User: The target is the flagellar biosynthesis protein FlgN from Enterobacterales.

Target sequence: MENLRSILTKIEDTMVELEAILAEEMNQLRRPQINPVSLQIVADTKSRLLSTISYYDELRRQEELRLNLEAPYYQNAAFSRSWKNITERVTSANQYNQNIYSLLDIHMQKINNLKTIVNKAENGTALYSQDGQSRAGRSGKVYNFSI

Starting nanobody, numbered sequentially along the chain: QVQLVESGGGLVQAGDSLRLSCAASGRTSSIYAMAWFRQAPGKEREFVAAIYLSFGFTYYADSVRGRFTISKDNAKNTVNLRMNSLKSEDTAIYYCAANDSIFSLGLRLPESYDYWGQGTQVTVSS

Structure prediction before any mutation:
């Protein structure tokens, strides 16, 4: 009983830290220019927190088997409250993570657009003789970029 | 400890609808999230949709948003994918996946899932 309570507290506290780091990840990705060093520090912290959560979640499952309990712990009001708090934070963390993926997609599109512009400039004057749009230069499949 | 079996695949025409089902058996009380992935010939396996079983929270790949709906049937331990307005590019083997960690945040990633079905073929002809 006390061991499971300690495990649930540790998971909840670690989830609080995870939410904060996910919010910071979003802030880093909302910047017009990404700072790779800052983003790497955030990513490393996120990985450490996820590893900590995974470790204590395994311990939680071992305690469930030992005590013949299972989440959401309806038979114990304190455990049920802790589990509810944890699941609310998981929901919040997933909302952050969905926004993070959306921001990543935007930046990947910007990178791909820049690569297209650079590749057209490196192909001589093709950029100046076409509309400068990669789709216009790609619509003719007979002249695709296979060998 | 968990087995997943997909069903409901088949050959359909563009614009048709199809419903895939994924039946979970074994230690299903430990499953917190389920998802559908698909793999077209010559392509990498791609995310389609996911659901958190405890909260009903869902999300979708952009390519299927508004056309596909993931849902669960608690009475039968099944997760369904209703696919409307099917296109030829939806042709693929569809895989059901499940994980046993409430703390999986990368539900778009195949690495987040511990259990996989054998897959069911969906073919959309023009």
């Amino acid at each position: 009983m006390e061991n499971l309570r300690s495990i649930l507290t540790k998971i909840e506290d670690t989830m609080v830290e995870l939410e904060a780091i996910l919010a910071e990840e979003m802030n880093q990705l909302r910047r017009p220019q990404i700072n790779p060093v800052s983003l790497q520090i955030v990513a490393d912290t996120k990985s450490r927190l996820l590893s900590t959560i995974s470790y204590y979640d395994e311990l939680r499952r071992q305690e469930e088997l030992r005590l013949n309990l299972e989440a959401p712990y309806y038979q114990n009001a304190a455990f049920s409250r802790s589990w509810k708090n944890i699941t609310e934070r998981v929901t919040s963390a997933n909302q952050y993570n969905q926004n993070i993926y959306s921001l990543l997609d935007i930046h990947m599109q910007k990178i791909n657009n820049l690569k297209t512009i650079v590749n057209k400039a490196e192909n001589g004057t093709a950029l100046y003789s076409q509309d400068g749009q990669s789709r216009a230069g790609r619509s003719g499949k007979v002249y695709n970029f296979s060998i | 400890q968990v087995q997943l079996v997909e069903s409901g695949g088949g050959l359909v025409q563009a614009g048709d609808s199809l419903r895939l089902s994924c039946a979970a058996s074994g230690r299903t009380s430990s499953i917190y999230a389920m998802a559908w992935f698909r793999q077209a010939p010559g392509k990498e396996r791609e995310f389609v949709a996911a659901i958190y079983l405890s909260f009903g929270f869902t999300y979708y790949a952009d390519s299927v948003r508004g056309r596909f709906t993931i849902s669960k049937d608690n009475a039968k331990n099944t997760v369904n994918l209703r696919m409307n307005s099917l296109k030829s590019e939806d042709t693929a083997i569809y895989y059901c996946a499940a994980n046993d960690s409430i703390f999986s945040l990368g539900l778009r990633l195949p690495e987040s899932y511990d259990y996989w079905g054998q897959g069911t073929q969906v073919t959309v002809s023009s």

Advisor: All the structures and binding outcomes here are computer predictions, not measurements.

User: What does Phe55Ile + Phe103His do to the nanobody?

Advisor: This variant ranks worse, so the start remains the working design. Phe55 in CDR2 rests against target Thr87, while Phe103 in CDR3 nestles among target Ile11, Met15, Ile53, Asp57, Ile86 and Val90. Polar histidine probably suits that mostly hydrophobic pocket poorly, but the variant has no reliable pose, and neither substitution is isolated.

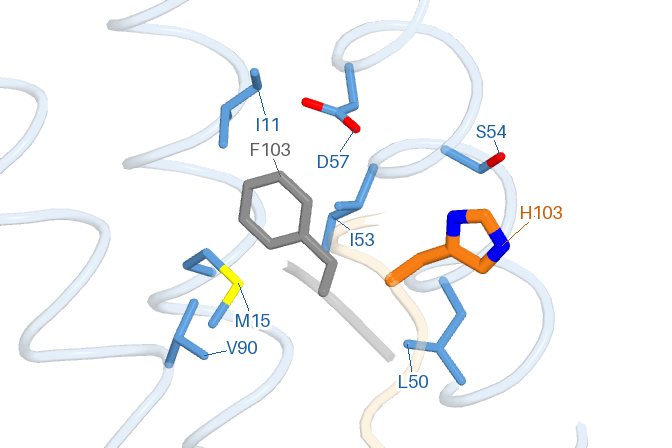
Phe103His, overlaid on the earlier pose, near target Ile11, Met15, Ile53 and Val90, with the old side chain gray, the new one orange and target residues blue. Dashes in these pictures mark polar contacts in a single prediction; a bond that most other predictions lack is treated as absent in the text.

User: How about Leu105Gln?

Advisor: It is predicted to diminish binding and is dropped. Leu105 in CDR3 lies against target Leu18, Leu50 and Ala93, and its backbone hydrogen-bonds to target Asn97. The variant cannot be placed with confidence, but burying a polar amide among those nonpolar side chains is likely to be costly.

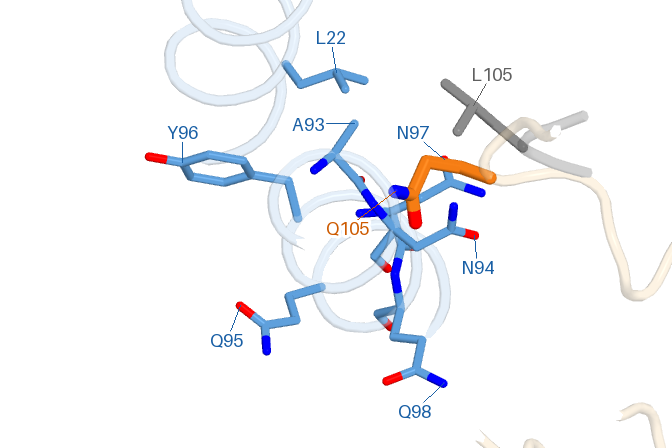
Leu105Gln, overlaid on the earlier pose, near target Leu22, Ala93 and Asn97.

User: And Gly56Asp + Asp100Glu?

Advisor: The pair ranks better and becomes the working design. Position 56 in CDR2 has no lasting target contact either way. In CDR3, Glu100 keeps the backbone hydrogen bond to target Arg61 but lacks Asp100's salt bridge. Binder Phe57 now leans on target Asn94, while binder Tyr52 stops doing so. These contacts don't clearly explain the gain.

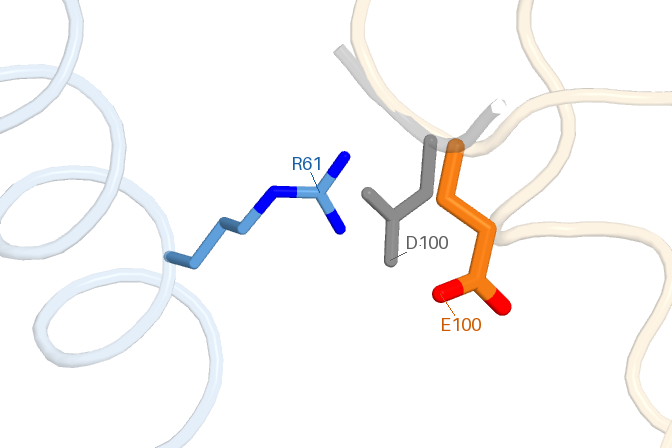
Asp100Glu beside target Arg61.

User: What happens with Tyr52Leu + Phe55Val?

Advisor: Together they are predicted to boost binding, and both are carried forward. In CDR2, Tyr52 sits against target Val90 and hydrogen-bonds to target Asn94, whereas Leu52 only grazes them. Val55 keeps the contact with target Thr87. Binder Phe57 gains target Gln95, and binder Leu105 gains target Leu22, so the smaller side chains may let the loops settle more snugly.

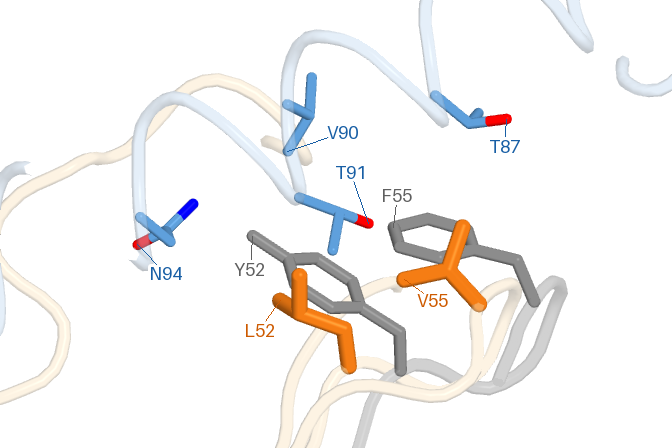
Tyr52Leu and Phe55Val with target Thr87, Val90, Thr91 and Asn94.

User: What about Val55Asp + Leu109Asn?

Advisor: That ranks worse and is set aside. Asp55 trades packing against target Thr87 for a hydrogen bond to target Thr91. In CDR3, Asn109 loses leucine's faint contact with target Tyr101, while binder Tyr32 gains target Val90. The new hydrogen bond may not repay the cost of stripping water from a carboxylate, though either substitution could be responsible.

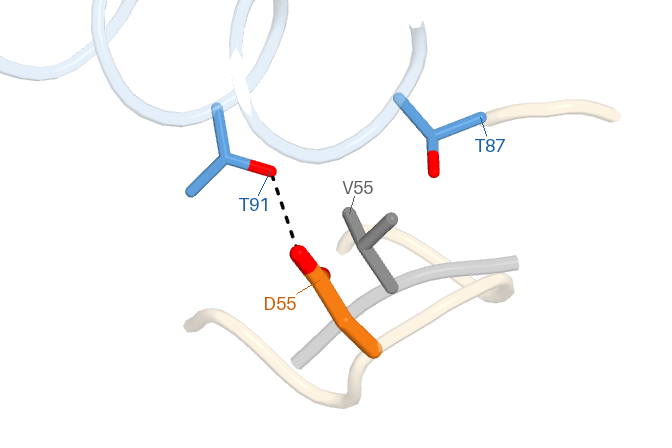
Val55Asp near target Thr87 and Thr91.

User: How does Leu52Pro + Phe103Val fare?

Advisor: It ranks far worse, and neither substitution stays. No dependable pose emerges. Valine is hydrophobic but probably too short to fill Phe103's pocket between target Ile11, Met15 and Val90. Leu52 has little target contact to lose, yet proline there could distort the CDR2 backbone.

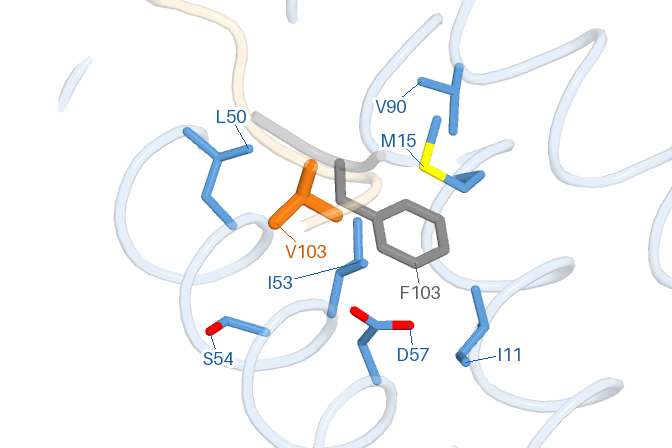
Phe103Val among target Ile11, Met15, Ile53 and Val90.

User: And Phe103Ser + Leu109Asp?

Advisor: Predicted binding is greatly diminished, so the working design stands. The variant's placement is again uncertain. Small, polar serine would leave the target's hydrophobic pocket largely empty, whereas Leu109 only brushes target Tyr101. That makes the loss of Phe103 the likelier cause, though the added charge may contribute.

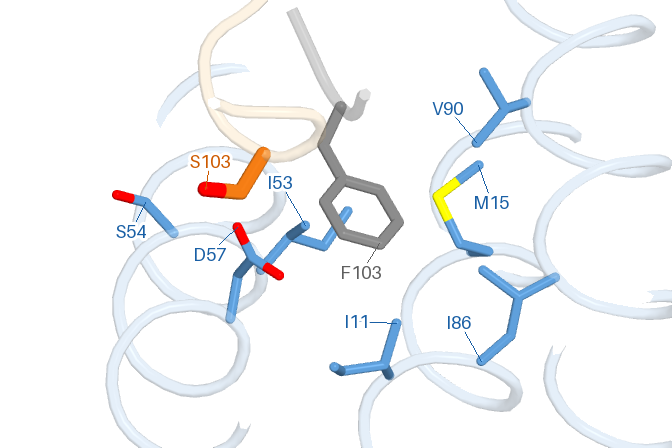
Phe103Ser, overlaid on the earlier pose, near target Ile11, Met15, Ile86 and Val90.

User: What does Ser29Arg do?

Advisor: It ranks about the same and is not adopted. Ser29 in CDR1 hydrogen-bonds to Glu70 in a target loop. Arginine instead lies against that glutamate and forms a salt bridge, while binder Phe57 loses contact with target Thr91. With water competing for both charges, the bridge may be worth little more than the bond it replaces.

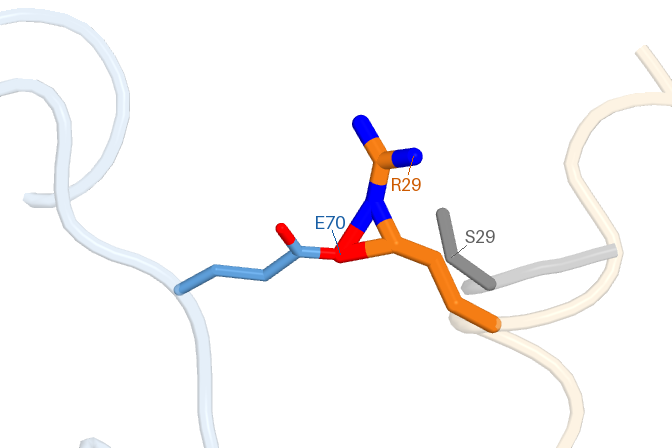
Ser29Arg beside target Glu70.

User: How about Tyr59Asn + Leu105Lys?

Advisor: This variant ranks worse and is discarded. Asn59 in CDR2 still meets target Gln98, as tyrosine does. Lys105, however, only skims target Leu50 and Asn97, giving up leucine's fit against target Leu18, Leu22 and Ala93 and the backbone bond to Asn97. The binder shifts, and its Phe103 slides from target Ile11 and Met15 toward Leu18 and Leu50. As with glutamine, this suggests that position 105 needs a nonpolar side chain, although Asn59 may share the blame.

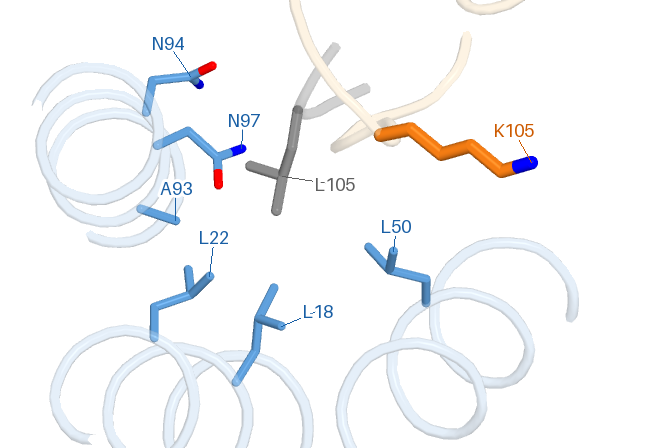
Leu105Lys near target Leu18, Leu22, Leu50 and Asn97.

User: What about Ser101Asn?

Advisor: It is predicted to boost binding and joins the working design. Ser101 in CDR3 makes only glancing contact with target Asp57, and the longer asparagine also brushes target Arg61. A neutral amide plausibly suits these charged neighbours, but such light contacts explain little of the improvement.

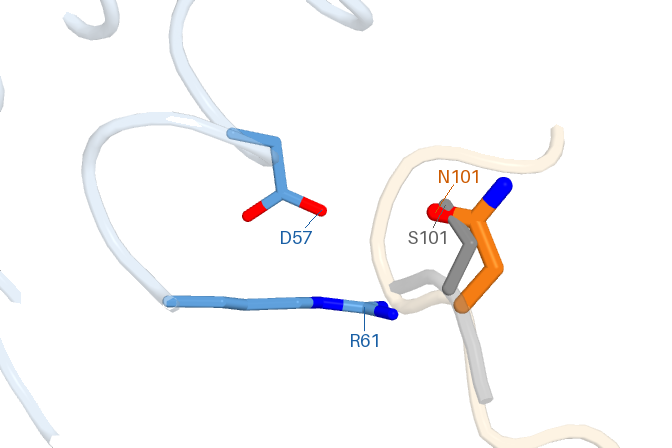
Ser101Asn near target Asp57 and Arg61.

User: And Phe57Tyr?

Advisor: It ranks far worse, so phenylalanine stays. Phe57 in CDR2 lies along a target helix at Thr91, Asn94 and Gln95. Tyrosine keeps Thr91 and Gln95 but loses Asn94, the binder moves, and its Leu105 also parts from target Asn94. The only addition is a hydroxyl, which apparently cannot be accommodated without disturbing the wider fit.

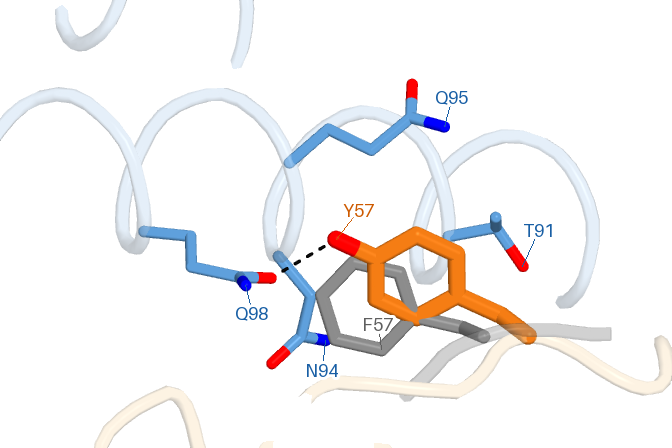
Phe57Tyr with target Thr91, Asn94, Gln95 and Gln98.

User: What happens with Leu53Trp + Leu109Arg?

Advisor: The combination is predicted to diminish binding and is not kept. Position 53 in CDR2 makes no stable target contact with either residue, and Arg109 only grazes target Tyr101. The effects seem indirect. Binder Tyr32 gains target Thr87, Val90 and Thr91, but binder Phe57 and Leu105 lose target Asn94, and binder Glu100 loses its backbone bond to target Arg61.

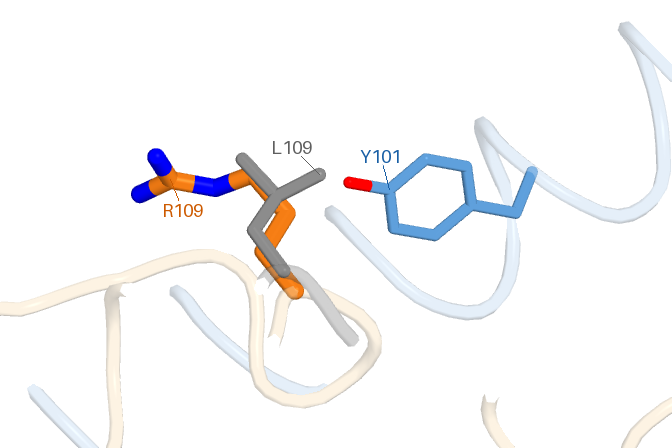
Leu109Arg near target Tyr101.

User: How does Ser29His + Leu107Pro compare?

Advisor: It ranks better and takes over as the working design. His29 rests against target Glu70 in place of serine's hydrogen bond. In CDR3, Leu107 hardly reaches target Asn94, whereas Pro107 lies against target Tyr101. Binder Leu105 loses target Asn94, but binder Leu52 now packs against that residue, and binder Tyr59 hydrogen-bonds to its side chain and backbone. Proline pairs well with aromatic rings and may stiffen the loop, though this variant cannot apportion the credit.

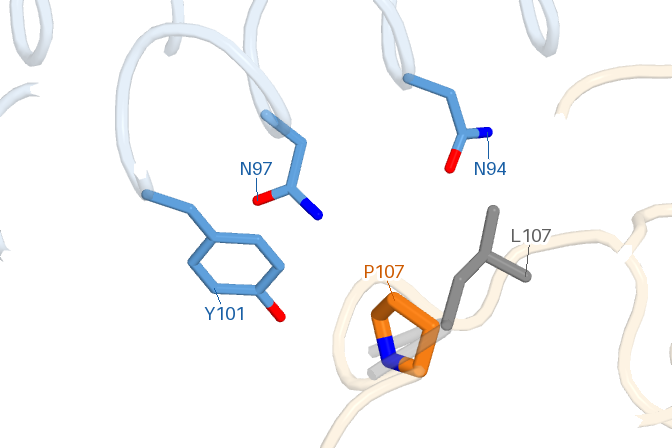
Leu107Pro with target Asn94, Asn97 and Tyr101.

User: And Val55Asp + Leu109Arg?

Advisor: These rank far worse and are left behind. Asp55 again swaps target Thr87 for a hydrogen bond to target Thr91, and Arg109 reaches Ile147 at the target's C-terminus. The binder is displaced. It gains hydrogen bonds from His29 to target Glu70 and from the Gly106 backbone to target Asn94, but its Leu52 and Phe57 come off Asn94, and Phe57 also leaves target Gln98. The added bonds seem not to compensate for the lost packing.

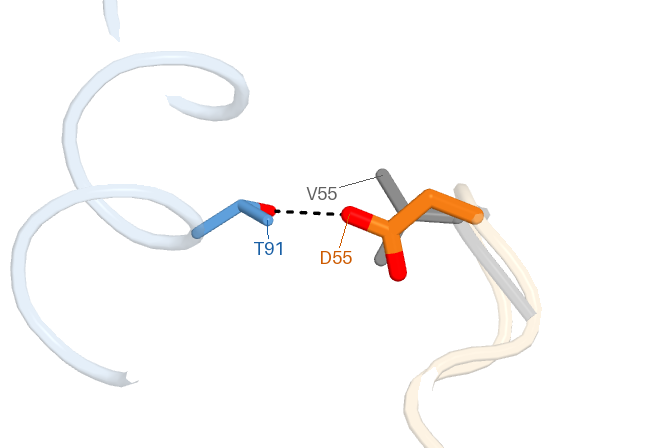
Val55Asp near target Thr91, with the old binder overlaid on the new pose.

User: What about Pro107Leu + Leu109Arg?

Advisor: They are predicted to diminish binding sharply, leaving the working design unchanged. Leu107 contacts target Asn94 instead of Tyr101, and Arg109 finds no consistent partner. As the pose changes, binder Leu52 and Phe57 lose target Asn94, and binder His29 loses target Glu70, despite new contacts from binder Tyr32 and Phe103. Proline may help hold the arrangement together, but arginine could also be unsettling it.

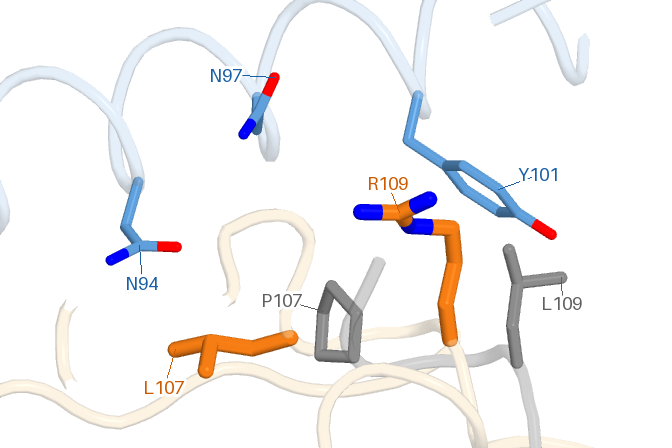
Pro107Leu and Leu109Arg with target Asn94, Asn97 and Tyr101.

User: How about Leu53Trp + Pro107Leu?

Advisor: This also ranks far worse and is dropped. Trp53 stays clear of the target, and Leu107 gives up target Tyr101 for a faint touch on Asn94. Binder Leu52 loses target Asn94, while binder Tyr59 loses its hydrogen bond to target Asn97 and its packing against target Tyr101. Another large drop on removing proline suggests that it supports the neighbouring CDR2 contacts, though it is not changed alone.

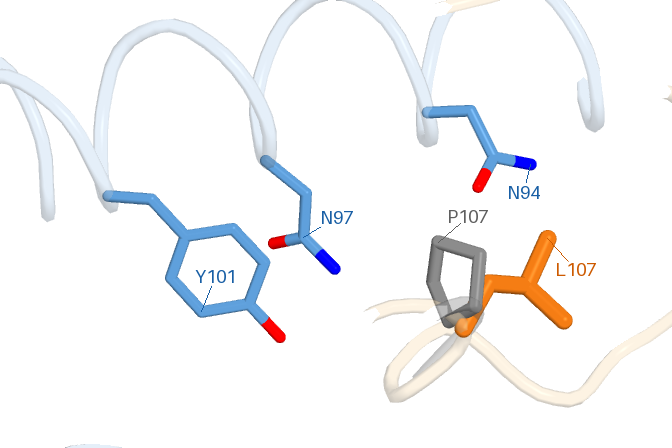
Pro107Leu near target Asn94, Asn97 and Tyr101.

User: What does Tyr32Asn + Ile102Arg do?

Advisor: It is predicted to diminish binding substantially, so neither is retained. Tyr32 in CDR1 and Ile102 in CDR3 both rest on target Trp83, and Ile102 also meets target Val90. Asn32 has no firm contact, while Arg102 ends up against target Arg61, bringing like charges together. The binder shifts, losing contacts with target Glu70, Ala93 and Tyr101. Lost hydrophobic packing and charge repulsion probably both contribute.

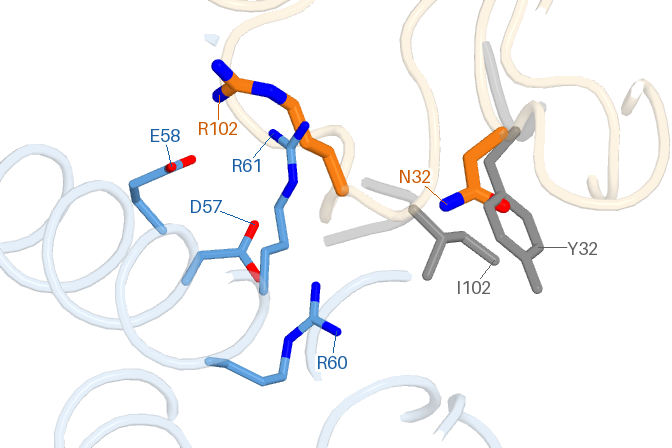
Ile102Arg and Tyr32Asn with target Asp57, Glu58, Arg60 and Arg61, with the old binder overlaid on the new pose.

User: And Ile102Arg + Pro107Leu?

Advisor: The variant ranks far worse and is not taken up. It yields no trustworthy pose. Arginine would put a charge where Ile102 meets target Trp83 and Val90, and leucine removes the proline that lies against target Tyr101. Either could account for the drop.

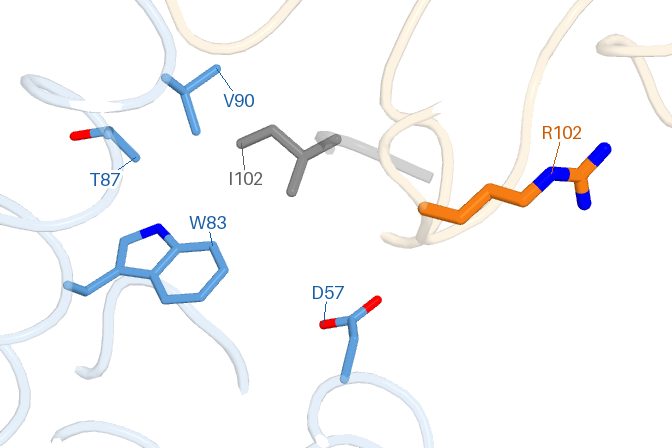
Ile102Arg, overlaid on the earlier pose, near target Asp57, Trp83, Thr87 and Val90.

User: Which design comes out best overall?

Advisor: The one carrying Ser29His + Tyr52Leu + Phe55Val + Gly56Asp + Asp100Glu + Ser101Asn + Leu107Pro. It ranks far better than the start, and its interface is predicted with confidence.

Its sequence is: QVQLVESGGGLVQAGDSLRLSCAASGRTHSIYAMAWFRQAPGKEREFVAAILLSVDFTYYADSVRGRFTISKDNAKNTVNLRMNSLKSEDTAIYYCAANENIFSLGPRLPESYDYWGQGTQVTVSS

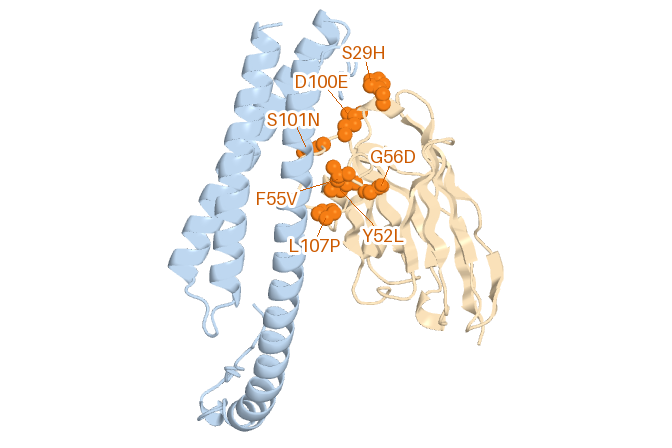
The whole final complex, with the target pale blue, the binder pale orange and side chains that differ from the start as orange spheres.

User: What does this target want from a binder?

Advisor: The predictions favor a hydrophobic CDR3 set against the target's helices. The binder needs a large nonpolar ring at 103 for the pocket around target Ile11, Met15, Ile53, Ile86 and Val90, and leucine at 105 for target Leu18, Leu22, Leu50 and Ala93. Binder Ile102 and Tyr32 cover target Trp83, while binder Pro107 and Arg108 meet target Tyr101, with Arg108 also forming a salt bridge to target Asp105.

In CDR2, they favor modest aliphatic side chains at 52 and 55, phenylalanine at 57 along target Asn94, Gln95 and Gln98, and Tyr59 hydrogen-bonding to target Asn94 and Asn97. Polar binder residues suit the margins, with Glu100 and Asn101 near target Arg61, and His29 by target Glu70.

They argue against a hydroxyl on the binder's ring at 57 and against polar side chains at 105. On evidence from paired substitutions only, they also disfavor small or polar residues at 103, arginine at 102, aspartate at 55, polar or charged residues at 109, and removing Pro107. An extra hydrogen bond or salt bridge does not reliably boost predicted binding, especially when it comes at the expense of packing.